User: What surface does this 75-residue minibinder cover on its target, a roadblock/LC7 domain-containing protein from Streptomyces?

Target: MTNPEIQTILDRRVQEIAHVAGAVVVSEDGIFQYMSGWPETSSNDPTKDPAQMRRAHGEHRAALATGLNSLTQQVAATDGDDAERVIVEMKRGWCVTSRSGKRSIIALYAAKDAALGQLGYELTLLADQLGPLLDVERREVRAPGHAS

Starting binder: LKYIRIRLEYFDDGGMRIELIFVDDDVDDEASYPRASFFVPNDGDDVGTRRMSLRLPNGKIVKFLFPLFRRRRRQ

Predicted complex (target, then binder):
């Protein structure tokens, strides 16, 4: 929601990539940044806000992606091997994640019939496209003088 | 080619099992791939992260942060 260019690119790519249901962008420390896909599900319950429900599901997915990234970074560190992306098999589909820029993670969620090779390729292209924009956004949004 | 495949399974109570499968494309027998798994319960009132440990098939232990998810009230 903070950078409309990033949101526009994400929305376009999610719609273009075959079998993708949605995507989230999250910082390495778990802060939700963007989501696309997964249309708001209408609710018969007037006390439920569809936009808030969609956002909550996105935040859940972002937190999960962060935890899986932390796990795989630690696994790679113990073995000296190259782990370039995370592939998650779920009952109803796939989640693939990759680092984008210096501090962000992009996760794509796709139907079970998605071709993993193609999904990974498209994720790499998206991560390369968004990375520079995400890095600039974080530097400009954070207050100057923030301690590490 | 070697990589890690993660299988994720949600249970009815909202808990998750996460399994790491250490794939070796040069080995055509998936049953022989080493595995490690852990469970993320959905039984706390807190939203946050927990320090977790996992023993890998090579004997090494990794420590990592993993999110805890709030216990939902009703579906």
């Amino acid at each position: 929601m903070t950078n409309p260019e990033i949101q526009t690119i994400l929305d376009r790519r999610v719609q273009e990539i075959a079998h993708v249901a949605g995507a989230v962008v999250v910082s390495e420390d778990g802060i939700f940044q963007y989501m696309s896909g997964w249309p708001e599900t209408s609710s018969n319950d007037p006390t439920k806000d569809p936009a808030q429900m969609r956002r909550a599901h996105g935040e859940h997915r972002a937190a999960l992606a962060t935890g899986l990234n932390s796990l795989t970074q630690q696994v790679a560190a113990t073995d000296g091997d190259d782990a370039e992306r995370v592939i998650v098999e779920m009952k109803r589909g796939w989640c693939v994640t990759s680092r984008s820029g210096k501090r962000s993670i992009i996760a794509l969620y796709a139907a079970k019939d998605a071709a993993l090779g193609q999904l990974g390729y498209e994720l790499t292209l998206l991560a390369d496209q968004l990375g520079p924009l995400l890095d600039v956004e974080r530097r400009e949004v954070r207050a100057p003088g923030h301690a590490s | 080619l070697k990589y890690i495949r993660i299988r994720l399974e949600y249970f009815d109570d909202g808990g998750m099992r996460i399994e790491l499968i250490f794939v070796d494309d040069d080995v055509d027998d998936e049953a022989s791939y080493p595995r490690a798994s852990f469970f993320v319960p959905n039984d706390g009132d807190d939203v946050g992260t927990r320090r977790m440990s996992l023993r890998l098939p090579n004997g090494k232990i990794v420590k990592f942060l993993f999110p805890l998810f709030r216990r939902r009230r009703r579906q």

Model: It covers a largely hydrophobic helical face, from target His60 to Thr78, and pairs its first strand with the target strand carrying Val88 and Glu89. All structures and binding effects here are computed, not measured. Each design mutates the best binder so far, called the reference.

User: Weaker or stronger: the binder with R7Q and F22Y?

Model: Much weaker, by prediction. In the reference, binder Arg7 lies against target Glu89, and binder Phe22 against target Val75. Losing a complementary charge or burying a hydroxyl could hurt, but the variant has no reliable pose to show which.

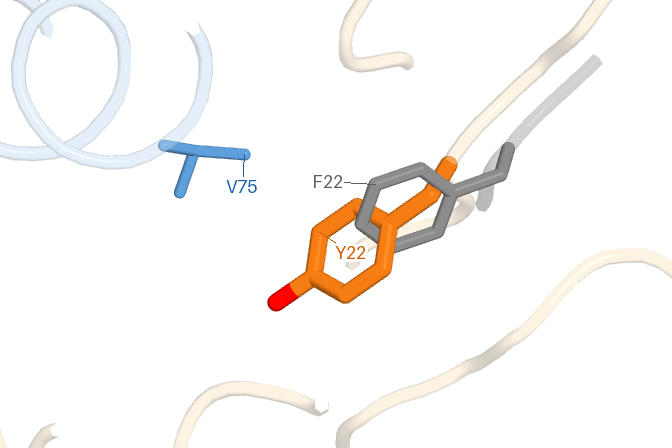
F22Y beside target Val75, with the old side chain gray, the new one orange and the target blue. Throughout, dashed lines are the polar contacts of just the one model drawn; the text follows the consensus of the predictions, so the two can differ.

User: In what direction, if any, would R7D with F64Y move binding?

Model: Sharply downward in the prediction, leaving the pose uncertain. Binder Asp7 may repel target Glu89, while F64Y adds a polar group to a ring that rests on target Leu71.

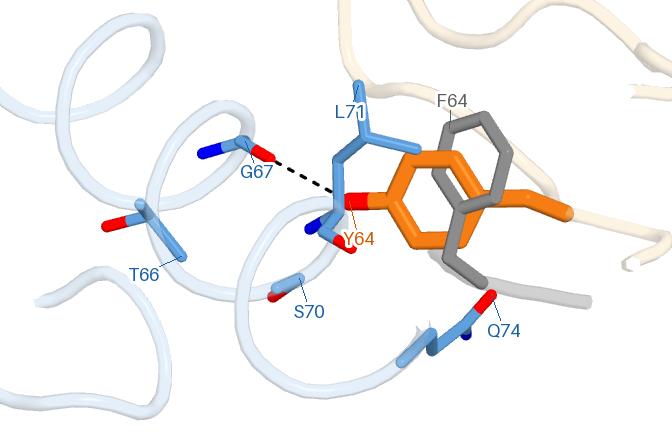
F64Y with target Gly67, Ser70, Leu71 and Gln74.

User: Which way do F22I and F66A shift affinity?

Model: Predicted affinity drops steeply, and no dependable complex emerges. Binder Phe66, on strand 5, covers target Leu64, Gly67 and Leu68. Glycine leaves room on a helix that a ring can fill and alanine probably cannot, though F22I may also disturb packing against target Val75.

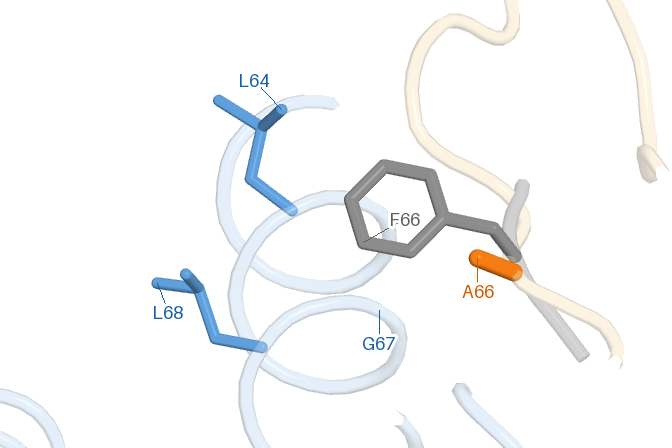
F66A with target Leu64, Gly67 and Leu68.

User: Would the I6V, L54Y design bind more weakly than the reference, or more strongly?

Model: Far more weakly, as modelled, with no clear placement. Binder Ile6 touches target Leu68, Val86 and Val88 where the strands pair, so valine may leave a gap. Binder Leu54 only grazes target Leu71, but tyrosine could crowd that spot.

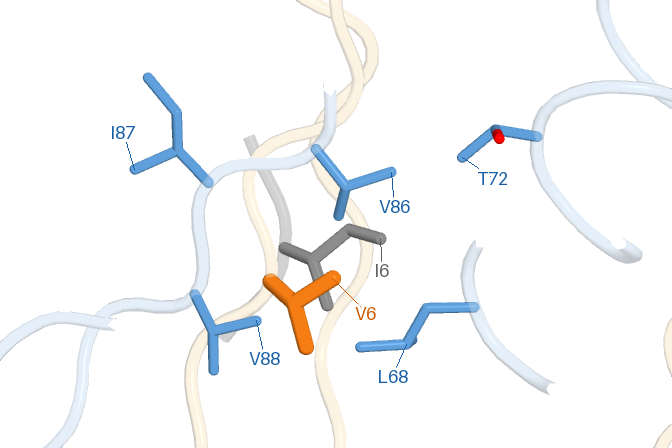
I6V with target Leu68, Val86 and Val88.

User: What verdict would you give I6F with F66S?

Model: Very unfavourable; computed binding falls and the pose is unresolved. A ring at binder position 6 may strain the strand pairing, while serine at 66 gives up a broad hydrophobic surface.

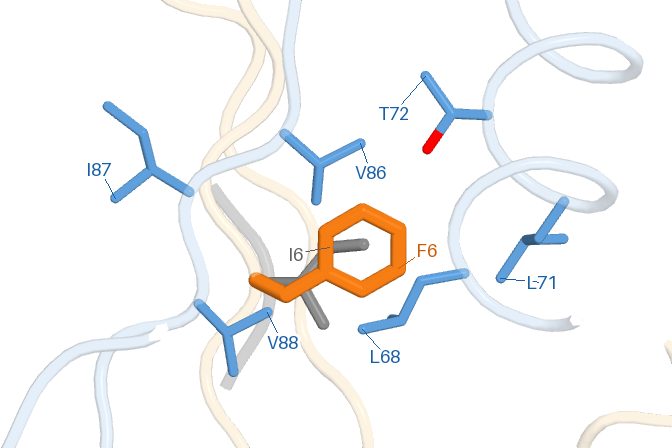
I6F with target Leu68, Leu71, Val86 and Val88.

User: Weaker or stronger with K63S and L65F?

Model: Neither, by prediction, so the reference stays. Binder position 63 skims target Gln74 either way. Binder Leu65's backbone hydrogen bond to target Ser70 gives way to glancing contacts with target Gly67 and Ser70, suggesting the new ring finds little to cover.

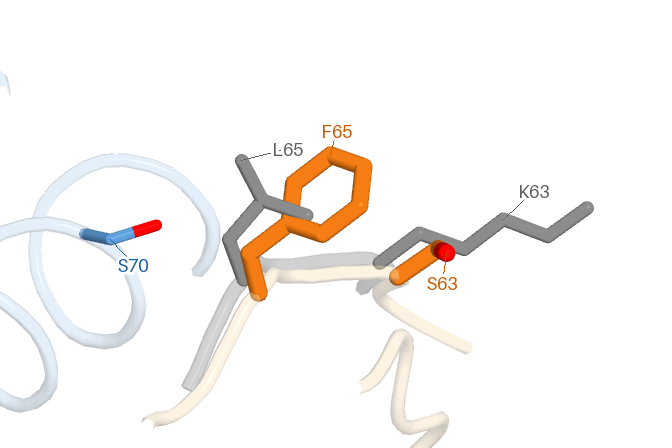
L65F and K63S with target Ser70.

User: Where would V62I with F66I move binding?

Model: Far downward, as computed, without a trustworthy pose. Binder Val62 fits against target Gln74 and Val75, where extra bulk may clash. Isoleucine keeps binder position 66 hydrophobic, but may be a poor substitute for a flat ring.

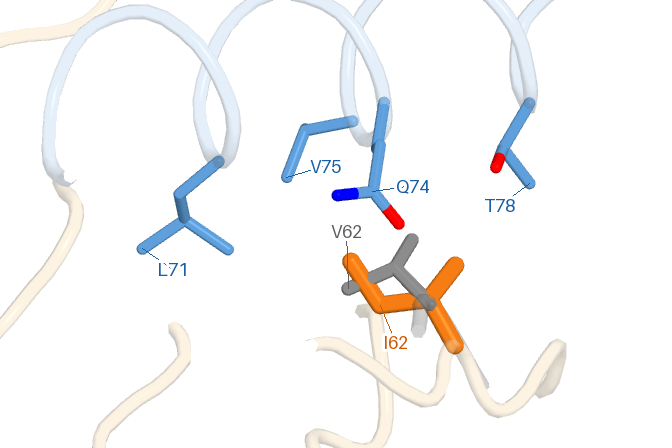
V62I with target Leu71, Gln74, Val75 and Thr78.

User: Predict how D28P and T49F shift affinity.

Model: Upward; affinity is expected to rise, and this becomes the reference. On strand 4, binder Thr49 has no lasting contact, whereas phenylalanine reaches target Thr66, plausibly widening the buried surface. Binder position 28 stays off the interface, though proline might help by stiffening its loop.

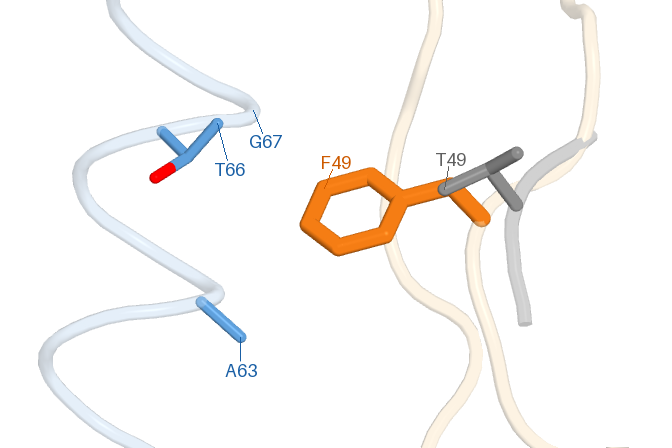
T49F with target Ala63, Thr66 and Gly67.

User: Would L8N with F64L bind more weakly or more strongly?

Model: Much more weakly, the prediction says, with no settled pose. Binder Leu8 nestles against target Leu64 and Val88, an awkward setting for polar asparagine. F64L also removes the ring lying on target Ser70 and Leu71.

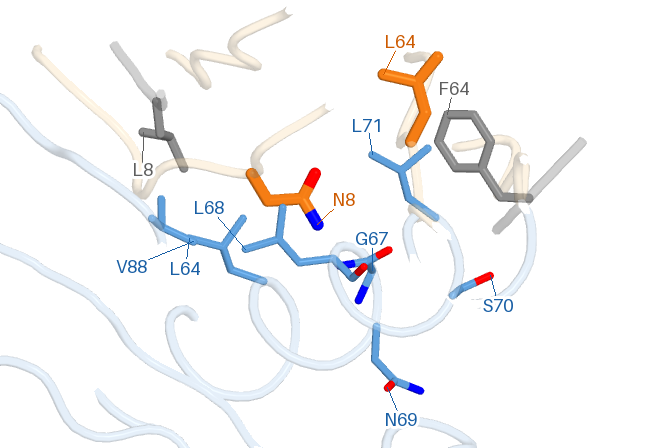
L8N and F64L laid onto the reference pose, with target Leu64, Ser70, Leu71 and Val88.

User: Your verdict on F64L with Q75T?

Model: Strongly unfavourable for predicted binding, and the placement is unreliable. The binder's terminal Gln75 has no stable target contact, so suspicion falls on losing the Phe64 ring, although that mutation is not isolated.

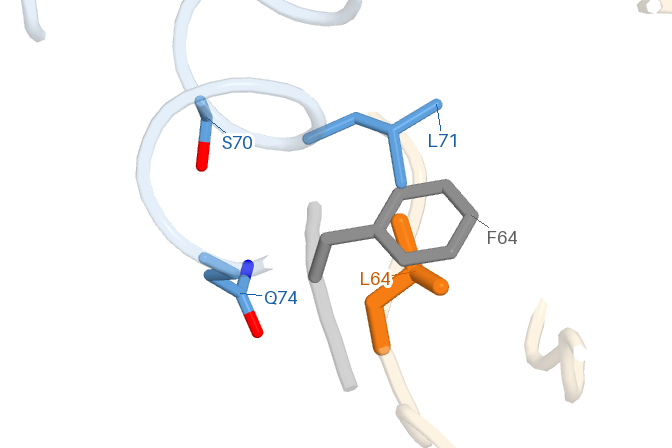
F64L with target Ser70, Leu71 and Gln74.

User: Weaker or stronger with F66D and F69W?

Model: Far weaker, as modelled, with no convincing complex. F66D would bury a charge beside target Leu64 and Leu68. Binder Phe69, in a loop, fits against target His60, Ala63 and Leu64, where tryptophan may be too large.

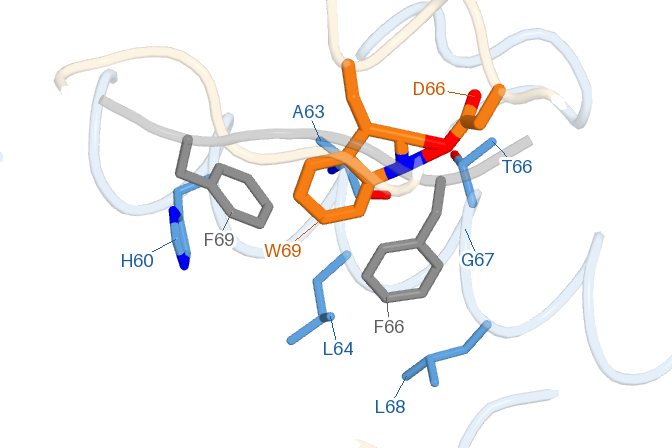
F69W and F66D laid onto the reference pose, with target His60, Ala63, Leu64 and Leu68.

User: In what direction would L1G and K63E move binding?

Model: Upward, by prediction, and both join the reference. The contacts don't explain it: binder position 1 stays clear of the target, and position 63 still only brushes target Gln74.

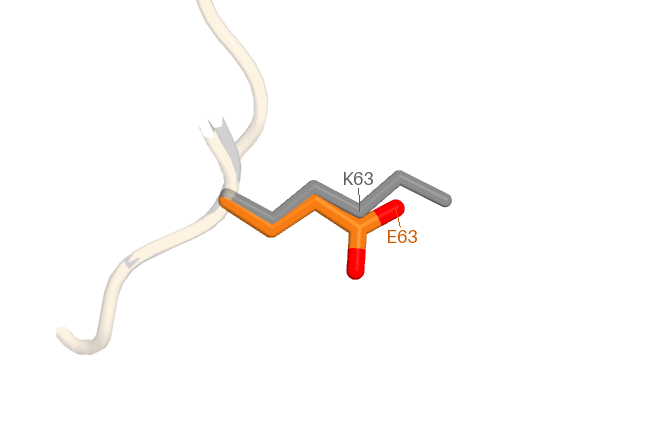
K63E, with no target residue close enough to draw.

User: Predict the shift for F38V with F69L.

Model: Downward; expected affinity drops. On strand 3, F38V loses contact with target Leu71, while F69L keeps target His60 but lets go of Ala63 and Leu64. Binder Phe49 and Phe64 also lose contacts, and gains at binder Tyr3, Ile6 and Leu56 apparently don't compensate.

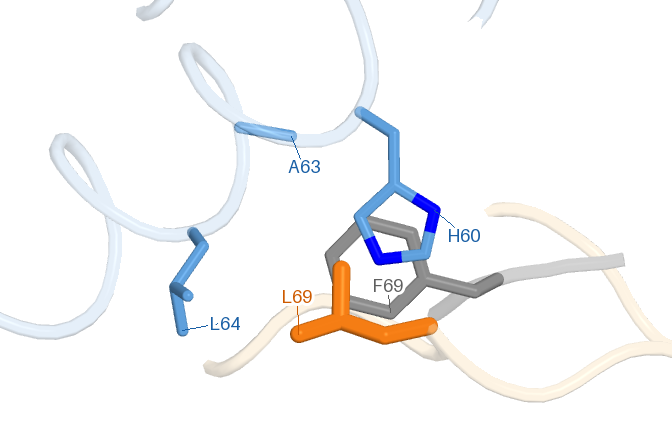
F69L with target His60, Ala63 and Leu64.

User: Would F11L with N42V bind more weakly or more strongly?

Model: More strongly, as computed, so both carry forward. Neither position holds a target contact before or after, but binder Met16 now meets target Leu64. A small adjustment of the binder's sheet may be responsible.

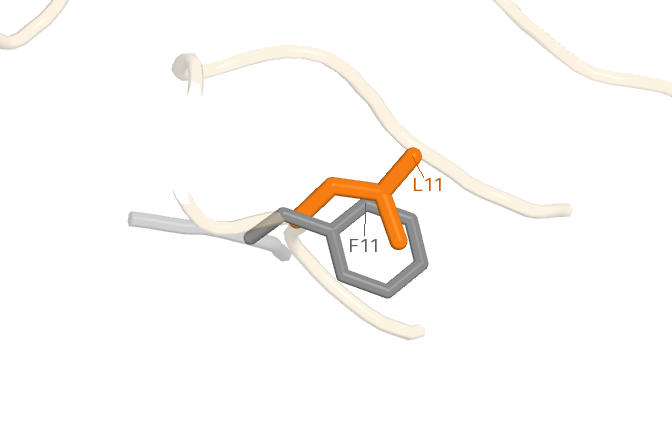
F11L, with no target residue near enough to show.

User: What is the verdict on I4E with F69Q?

Model: Very unfavourable; predicted binding falls and no firm pose remains. Binder Ile4 only brushes target Val75, but glutamate brings charge toward that nonpolar residue. Glutamine at binder position 69 probably cannot replace the ring's packing on the helix.

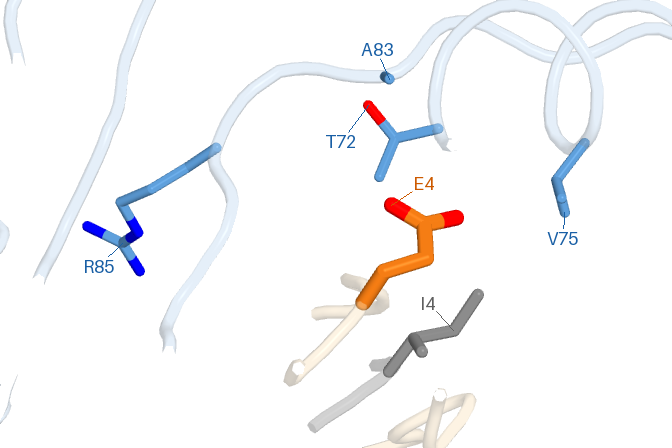
I4E with target Thr72, Val75, Ala83 and Arg85.

User: Weaker or stronger with I4V and F66H?

Model: Much weaker in the prediction, with the pose in doubt. I4V trims a marginal contact, so F66H is the likelier cause: its smaller, more polar ring may suit target Leu64 and Leu68 poorly.

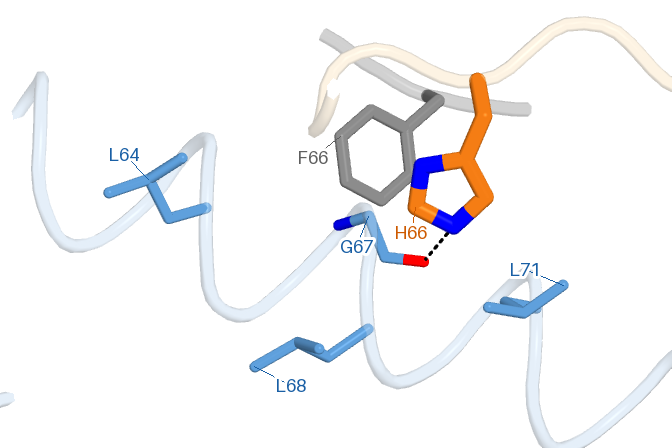
F66H with target Leu64, Gly67, Leu68 and Leu71.

User: Which way, if any, would R5F and I6L move binding?

Model: Predicted binding stays put, as does the reference. Binder Arg5 only skims target Glu89, whereas phenylalanine rests on it and on target Trp94. Binder Leu6 keeps the strand pairing and the contact with target Val88, and adds target Thr72. The extra contacts bring no evident net gain.

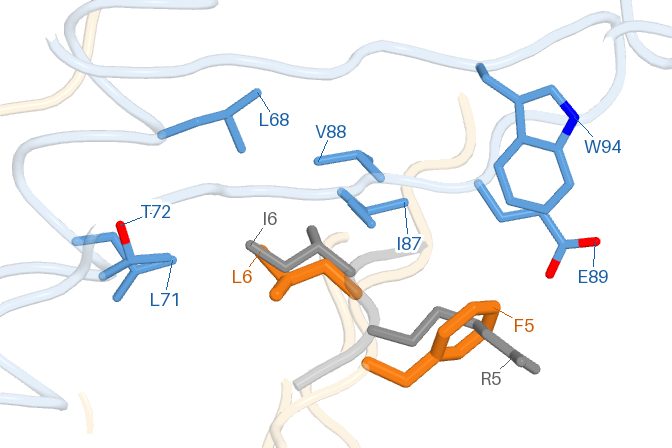
I6L and R5F with target Thr72, Val88, Glu89 and Trp94.

User: Predict the shift for F49V with E63I.

Model: Steeply downward in computed affinity, with no credible pose. In the reference, binder Phe49 spans target Gly30, Ala63 and Thr66, probably beyond valine's reach. E63I may contribute, although binder Glu63 hardly meets target Gln74.

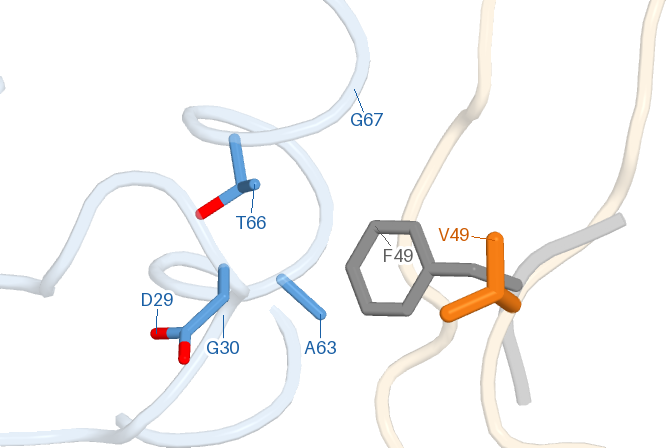
F49V laid onto the reference pose, with target Gly30, Ala63 and Thr66.

User: Which design is best overall?

Model: The one carrying L1G, F11L, D28P, N42V, T49F and K63E, which is predicted to bind far better than the start, with a confidently modelled interface.

Its sequence: GKYIRIRLEYLDDGGMRIELIFVDDDVPDEASYPRASFFVPVDGDDVGFRRMSLRLPNGKIVEFLFPLFRRRRRQ

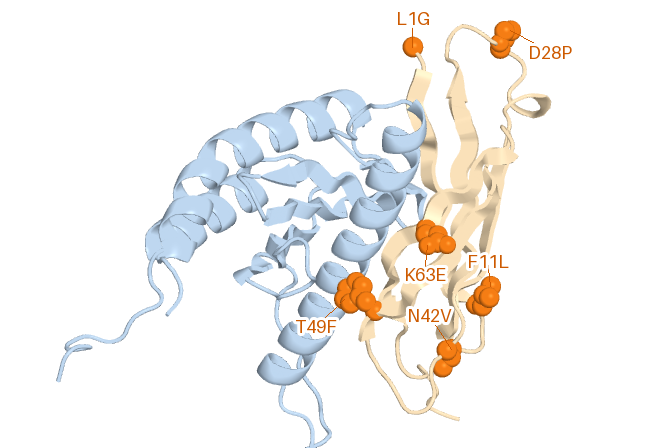
The final complex, with the target pale blue, the binder pale orange and side chains that differ from the start as orange spheres.

User: What does this target want from a binder?

Model: The predictions favour phenylalanines along the target helix: binder Phe66 over target Leu64, Gly67 and Leu68, binder Phe64 and Phe38 on target Leu71, binder Phe69 by target His60, and binder Phe49 on target Thr66. They also favour strand pairing at target Glu89, with isoleucine or leucine at binder position 6, leucine at 8, and arginine at 7 for a salt bridge to that glutamate.

Because the mutations come in pairs, each position's role is an inference. Still, the predictions argue against shrinking those rings or putting polar or charged groups into the hydrophobic contact. They leave more freedom at the rim and away from the interface.